Client: My target is a PemK/MazF family toxin from a Deinococcus type II toxin-antitoxin system. Its sequence is: MTSLIGAVLKVDLPEARPRGIEQARPRPAIVVGVPDLIAPQKYPGLIVVPLTSKVEKYGDFDRRLYPILPQDVGGLTTVSIALCPQVRFIGASRVQAYLGHLPADDIEIIRAALRQMLAL

The starting binder is a nanobody, numbered sequentially along its chain: QVQLVESGGGLVQAGGSLRLSCAASGSTYPPDFMGWYRQAPGKQRDFLAVILIGGSTNYADSVKGRFTISRDNAKNTAYLQMNSLKVEDTAVYYCAAMLLAGGGSVYWGQGTQVTVSS

This is the structural model for those sequences.
Amino acid sequence: MTSLIGAVLKVDLPEARPRGIEQARPRPAIVVGVPDLIAPQKYPGLIVVPLTSKVEKYGDFDRRLYPILPQDVGGLTTVSIALCPQVRFIGASRVQAYLGHLPADDIEIIRAALRQMLAL
Amino acid sequence: QVQLVESGGGLVQAGGSLRLSCAASGSTYPPDFMGWYRQAPGKQRDFLAVILIGGSTNYADSVKGRFTISRDNAKNTAYLQMNSLKVEDTAVYYCAAMLLAGGGSVYWGQGTQVTVSS
């Protein structure tokens, strides 16, 4: 058995309205929260950080908030950037696949970013 | 504790078909999704297909049109019907299940070998 925290999922992110900088359409995302760990949820879902393979678009962004994940970890097939500022809830029905699981060191980098960003 | 047991693997000629089964035991609730994966030697485990508790399915492009996933929620069992098999489909095939209820967990089966000969 493996916890869902640190899981890499393919998720179907809806297009923002109005259109903005938020990630959309099917893409990998990292599970960083599982509300059901606290209590059963009426609206089941997960807290995720979306990934992007557009490394050059984020090339000079602060790696503390935009960590790089190498290809071949967690079932990823390309170098990816975790978009920690775009952490969000998704409903369970948006999960399209389980791709793999991040190593503990990569999970901790993302968790540290979230902790600081959320003042926890 | 949930356990997953795959069955139905074996040796098959190219162009042939196999049906894999994955039985989930030890869970009071049906898994939120069940999926099939495969791993060839020296490669990472590849996603193939998933079926959600409500019946929705998604497939990897490499198997779309040839493989069909289904589930029987009364038996907590998922199936993978594999048609038009190719030598490239040779791998160990794994079943996985995800349960959100109970704090969120992923379970894996032990794997079943599928060998496609030309």
């Amino acid at each position: 058995m493996t916890s869902l925290i640190g899981a890499v999922l393919k998720v179907d992110l809806p297009e923002a309205r109005p259109r903005g900088i938020e990630q959309a359409r099917p893409r990998p995302a990292i599970v960083v929260g599982v509300p059901d760990l606290i209590a059963p949820q009426k609206y089941p879902g997960l807290i995720v950080v979306p990934l992007t393979s557009k490394v050059e678009k984020y090339g000079d962004f602060d790696r503390r908030l935009y960590p790089i994940l190498p290809q071949d970890v967690g079932g990823l097939t390309t170098v990816s950037i975790a978009l920690c500022p775009q952490v969000r809830f998704i409903g369970a029905s948006r999960v399209q696949a389980y791709l793999g699981h991040l190593p503990a060191d990569d999970i901790e980098i993302i968790r540290a970013a979230l902790r600081q960003m959320l003042a926890l | 504790q949930v356990q997953l047991v795959e069955s139905g693997g074996g040796l098959v000629q190219a162009g042939g078909s196999l049906r894999l089964s994955c039985a989930a035991s030890g869970s009071t609730y049906p898994p939120d999704f069940m999926g099939w994966y495969r791993q060839a030697p020296g490669k990472q485990r590849d996603f193939l297909a998933v079926i959600l508790i409500g019946g929705s399915t998604n497939y990897a492009d490499s198997v779309k049109g040839r493989f069909t996933i289904s589930r029987d929620n009364a038996k907590n069992t998922a199936y993978l019907q594999m048609n038009s098999l190719k030598v490239e489909d040779t791998a160990v095939y794994y079943c996985a299940a995800m349960l959100l209820a109970g704090g969120g967990s992923v379970y894996w089966g032990q794997g079943t070998q599928v060998t496609v000969s030309s």

What is the site like?

Consultant: It spans the target's N-terminal residues M1 to L4, a patch from V34 to L46, and a stretch from helical A92 to the strand carrying Y98. Every structure and binding change here comes from a model's prediction of the interface, and none is measured. Each step is compared with the best design so far, the reference.

Client: Up, down or flat: binding after L to I at position 100 and A to R at position 101?

Consultant: Up, by prediction, so this becomes the reference. The starting design has no reliable placement, but now CDR3 settles with I100 against target L46 and A92, and R101 against target P44. The mutations arrive together, so neither gets sole credit.

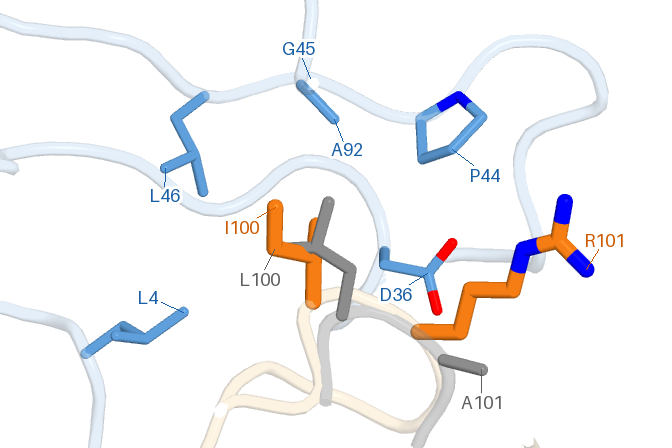
L to I at position 100 and A to R at position 101, old side chains gray and new orange, with target P44, L46 and A92 in blue. The close-ups each come from a single predicted structure, whose polar contacts are dashed; the text follows the consensus of the predictions, so the two can differ.

Client: Would G to A at position 103 raise or lower binding?

Consultant: Neither is expected, and the reference stays. This CDR3 glycine only grazes target V34, D36 and L37, and alanine just brushes L37.

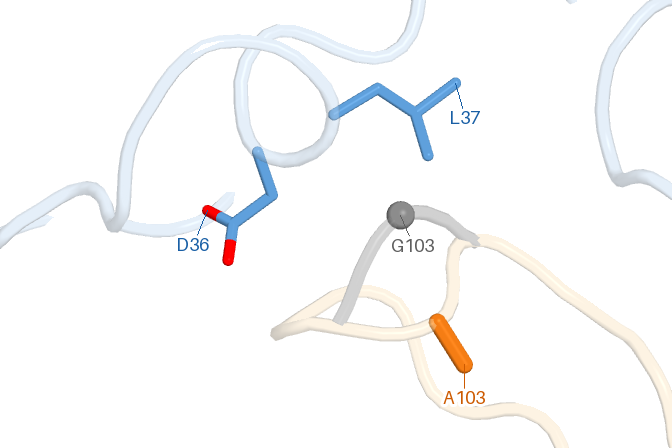
G to A at position 103, with target D36 and L37.

Client: How does N to Y at position 58 affect recognition?

Consultant: Predicted recognition looks essentially the same, so CDR2 keeps asparagine. Its hydrogen bond to the target's Q96 backbone gives way to tyrosine packing against that residue, perhaps an even trade.

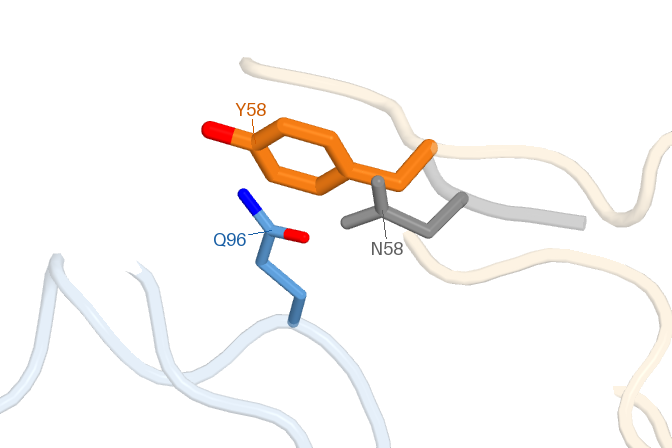
N to Y at position 58, with target Q96.

Client: Does L to D at position 52 hurt binding?

Consultant: No, modelled binding is essentially unchanged, and leucine stays. This CDR2 residue hardly reaches target V95, and aspartate finds no lasting partner. Binder F33 and V106 gain contacts with target Q96 and L4, respectively, without evident benefit.

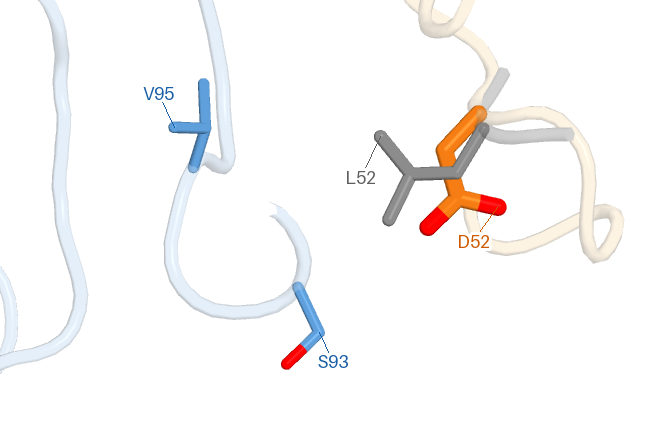
L to D at position 52, with target S93 and V95.

Client: Weaker or stronger with S to Y at position 105?

Consultant: Stronger, by prediction, and it is carried forward. Serine in CDR3 rests against target M1, while tyrosine also reaches S3, and binder V106 now meets target L4. The ring plausibly helps by covering more of the target's N-terminus.

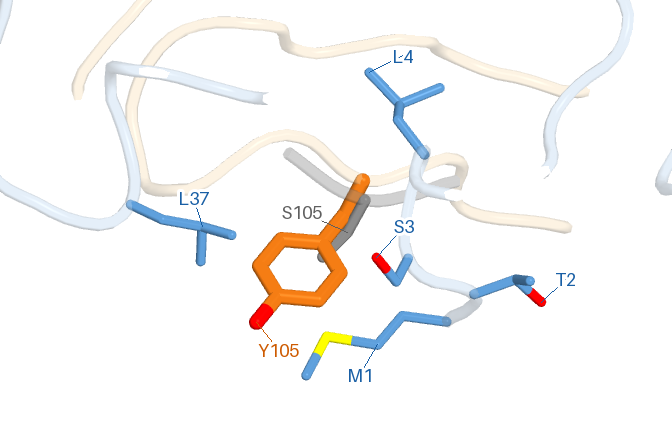
S to Y at position 105, with target M1, S3 and L4.

Client: Is the variant with R to L at position 101 stronger than the reference?

Consultant: No, it is predicted to be weaker, so arginine stays. Leucine still lies against target P44 but cannot replace arginine's hydrogen bond to the target's K42 backbone, which may explain the loss.

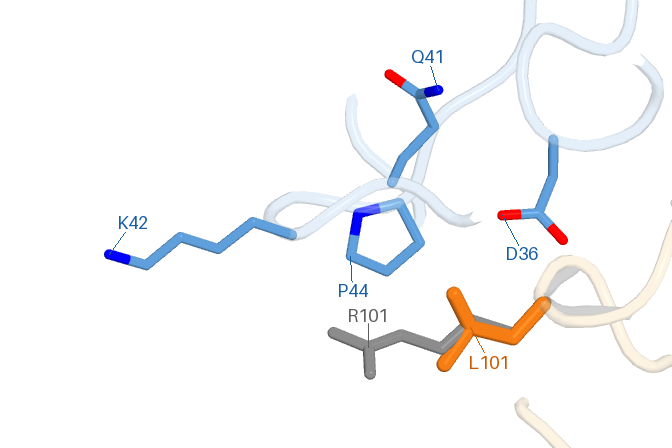
R to L at position 101, with target K42 and P44.

Client: Up, down or flat after G to D at position 104?

Consultant: Sharply down in the prediction, so CDR3 keeps glycine. The backbone hydrogen bond with target L4 survives, and new contacts appear, including aspartate against target L37. However, binder F33 loses target A97, and binder V106 loses target L4. Fitting a charged side chain here may shift the binder.

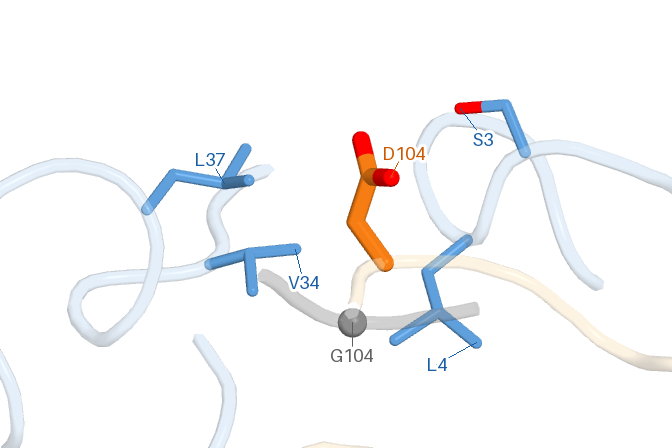
G to D at position 104, with target L4, V34 and L37.

Client: Would Y to D at position 107 raise or lower binding?

Consultant: Neither, as computed, and tyrosine stays. Both residues lie against target M1 from the end of CDR3. Aspartate adds a hydrogen bond to that residue's backbone, while binder Q1 meets target M1 and binder M98 meets target Y98. The contacts don't explain why these gains bring nothing.

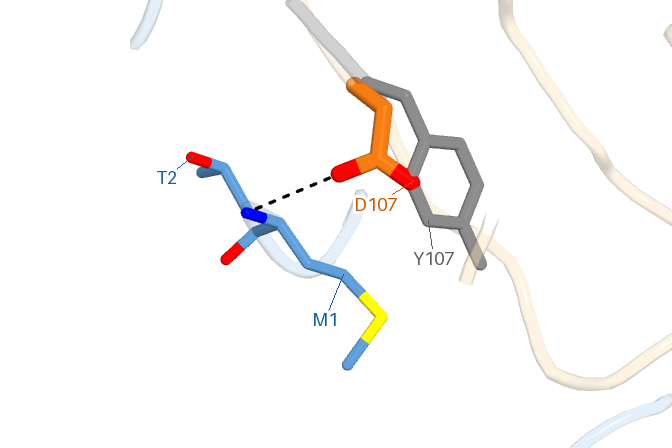
Y to D at position 107, with target M1 and T2.

Client: What happens to recognition with R to L at position 101 and G to P at position 103?

Consultant: Predicted recognition suffers badly, and both are dropped. In the reference, R101 bonds to the target's K42 backbone and G103's backbone bonds to target D36; the variant cannot be placed reliably. Leucine alone costs less, suggesting that proline, rigid and lacking a backbone NH, adds to the damage.

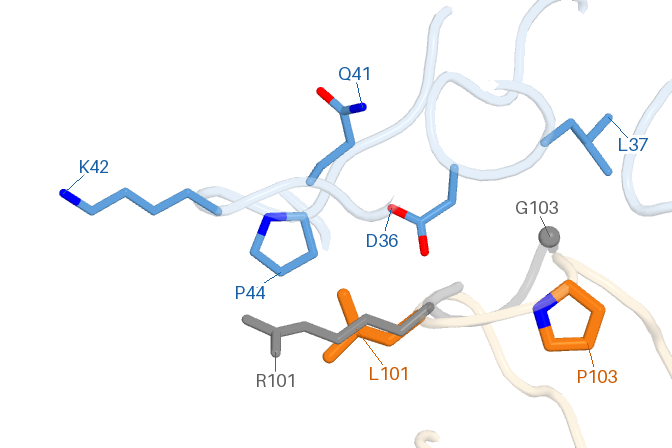
R to L at position 101 and G to P at position 103, with target D36, K42 and P44.

Client: Do G to Y at position 104 and Y to F at position 105 hurt binding?

Consultant: Yes, modelled binding falls steeply, so the reference stands. Its G104 pairs with the target's L4 backbone and its Y105 covers target M1 and S3, whereas the variant has no dependable pose. Crowding at 104 would fit the aspartate result, though the lost hydroxyl at 105 is not tested separately.

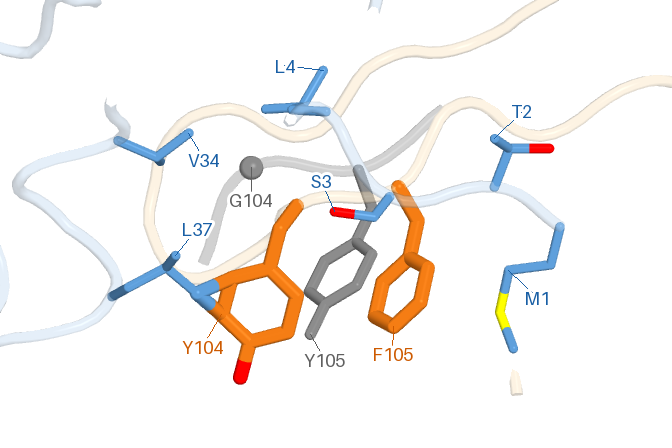
G to Y at position 104 and Y to F at position 105, with target M1, S3 and L4.

Client: Weaker or stronger with G to M at position 103 and Y to S at position 105?

Consultant: Weaker, by prediction, and neither is kept. Position 103 loses its backbone bond to target D36 and merely skims M1 and L37. Serine keeps target M1 but loses S3, undoing an earlier favorable mutation. Both may contribute.

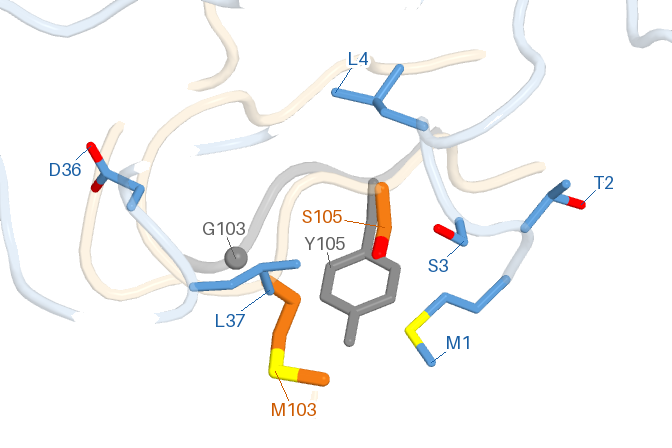
G to M at position 103 and Y to S at position 105, with target M1, S3 and D36.

Client: Does I to V at position 100 give a stronger binder than the reference?

Consultant: No, a predicted equivalent, so isoleucine stays. Both nestle against target P44, G45, L46 and A92, so the smaller branched side chain seems sufficient for this nonpolar patch.

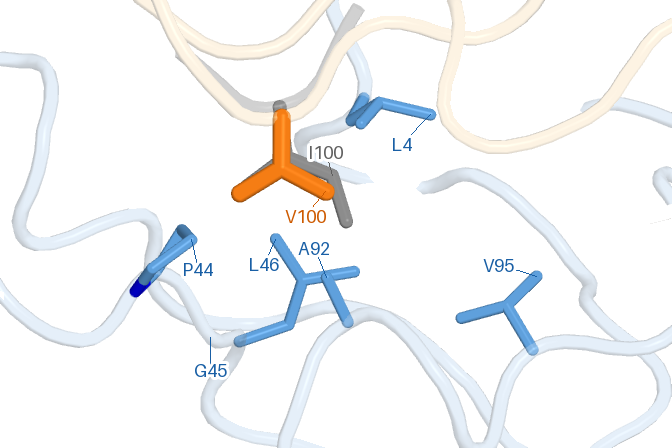
I to V at position 100, with target P44, G45, L46 and A92.

Client: Up, down or flat after R to S at position 101 and Y to L at position 105?

Consultant: Down, as modelled, and the reference holds. Serine loses the bond to the target's K42 backbone and only grazes D36 and P44. Leucine swaps tyrosine's packing for glancing contact along target M1 to L4. Both positions loosen, so this step cannot apportion the loss.

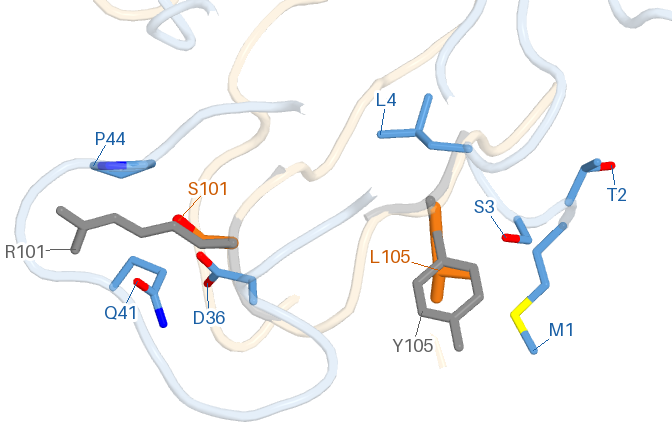
R to S at position 101 and Y to L at position 105, with target M1, S3, D36 and P44.

Client: Would G to V at position 104 raise or lower binding?

Consultant: It is expected to lower it greatly, so glycine stays. The backbone pairing with target L4 gives way to an uncertain placement. Together with the aspartate and tyrosine variants, this suggests little room for a side chain.

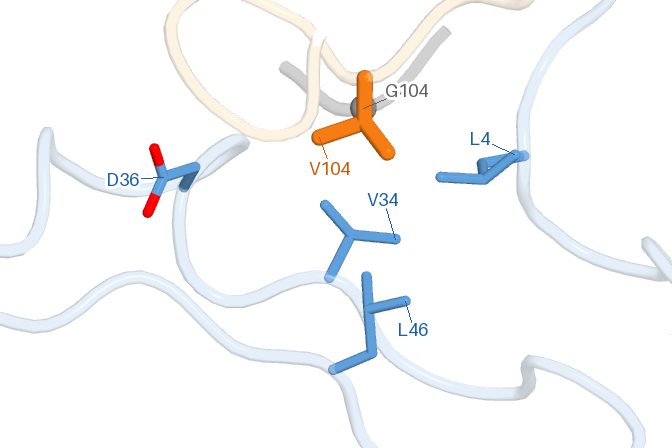
G to V at position 104, with target L4, V34, D36 and L46.

Client: How does F to N at position 33 affect recognition?

Consultant: Predicted recognition improves, making this the reference. The CDR1 phenylalanine lies against target V95, A97 and Y98, whereas asparagine scarcely reaches V95. Meanwhile binder V50 and N58 gain packing with target Q96, and binder L52 with target S93. Removing the ring may let CDR2 approach more closely.

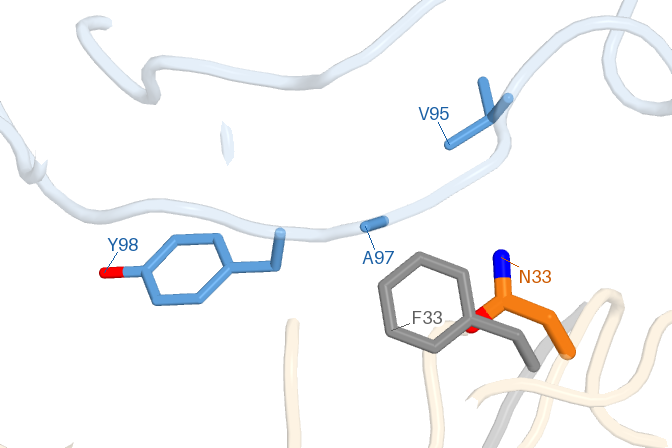
F to N at position 33, with target V95, A97 and Y98.

Client: Do L to W at position 52 and V to W at position 106 hurt binding?

Consultant: No, they are predicted to help, and both are kept. Where leucine meets only target S93, W52 lies against S93, V95 and Q96 and hydrogen bonds to the S93 and V95 backbones. W106 keeps valine's backbone pairing with target T2 and its packing with L4 and Y98.

Among other shifts, binder N33 gains a bond to the target's V95 backbone, while binder G102 loses one to target D36. The larger rings may fill the interface better, but neither is tested alone.

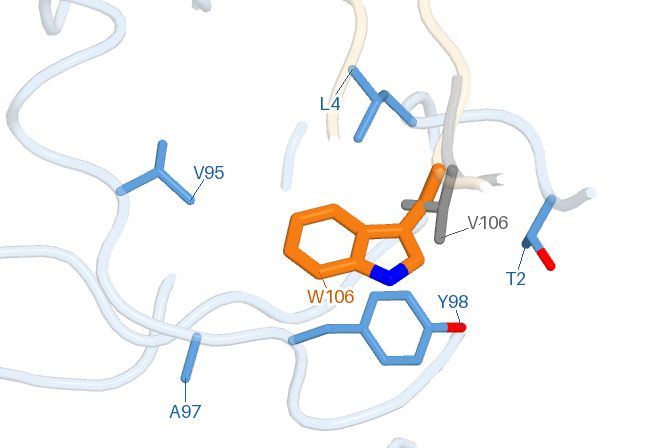
V to W at position 106, with target T2, L4 and Y98.

Client: Which design is best overall?

Consultant: This one, predicted to bind far better than the start, with a confidently modelled interface: QVQLVESGGGLVQAGGSLRLSCAASGSTYPPDNMGWYRQAPGKQRDFLAVIWIGGSTNYADSVKGRFTISRDNAKNTAYLQMNSLKVEDTAVYYCAAMLIRGGGYWYWGQGTQVTVSS

Its mutations leave it with N33, W52, I100, R101, Y105 and W106.

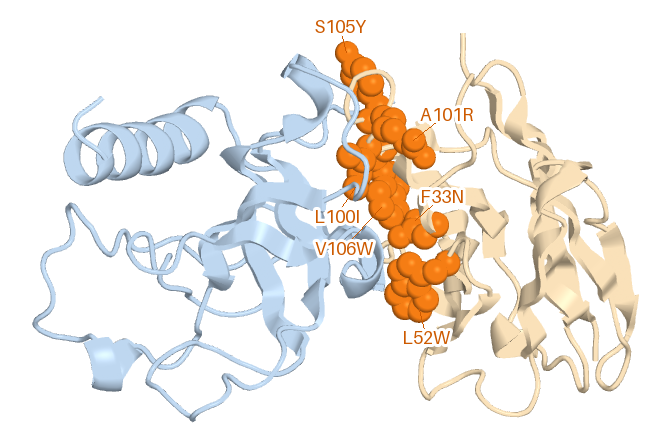
The whole final complex, target pale blue and binder pale orange, with side chains that differ from the start as orange spheres.

Client: What does this target want from a binder?

Consultant: The predictions favor a CDR3 running along the target's N-terminus, with binder G104 and W106 pairing backbone to backbone with target L4 and T2, and tyrosine at 105 covering target M1 to S3. They favor a branched hydrophobic residue at 100 against target L46 and A92, and long, polar arginine at 101, which ends up beside target D36.

Along target S93 to Y98, they favor small, polar asparagine at 33 and tryptophan at 52, the latter in combination with W106. The binder's framework Y37, F47 and W108 add contacts with target A97 and Y98.

They argue against phenylalanine at 33, leucine at 101, probably proline at 103, and above all replacing glycine at 104.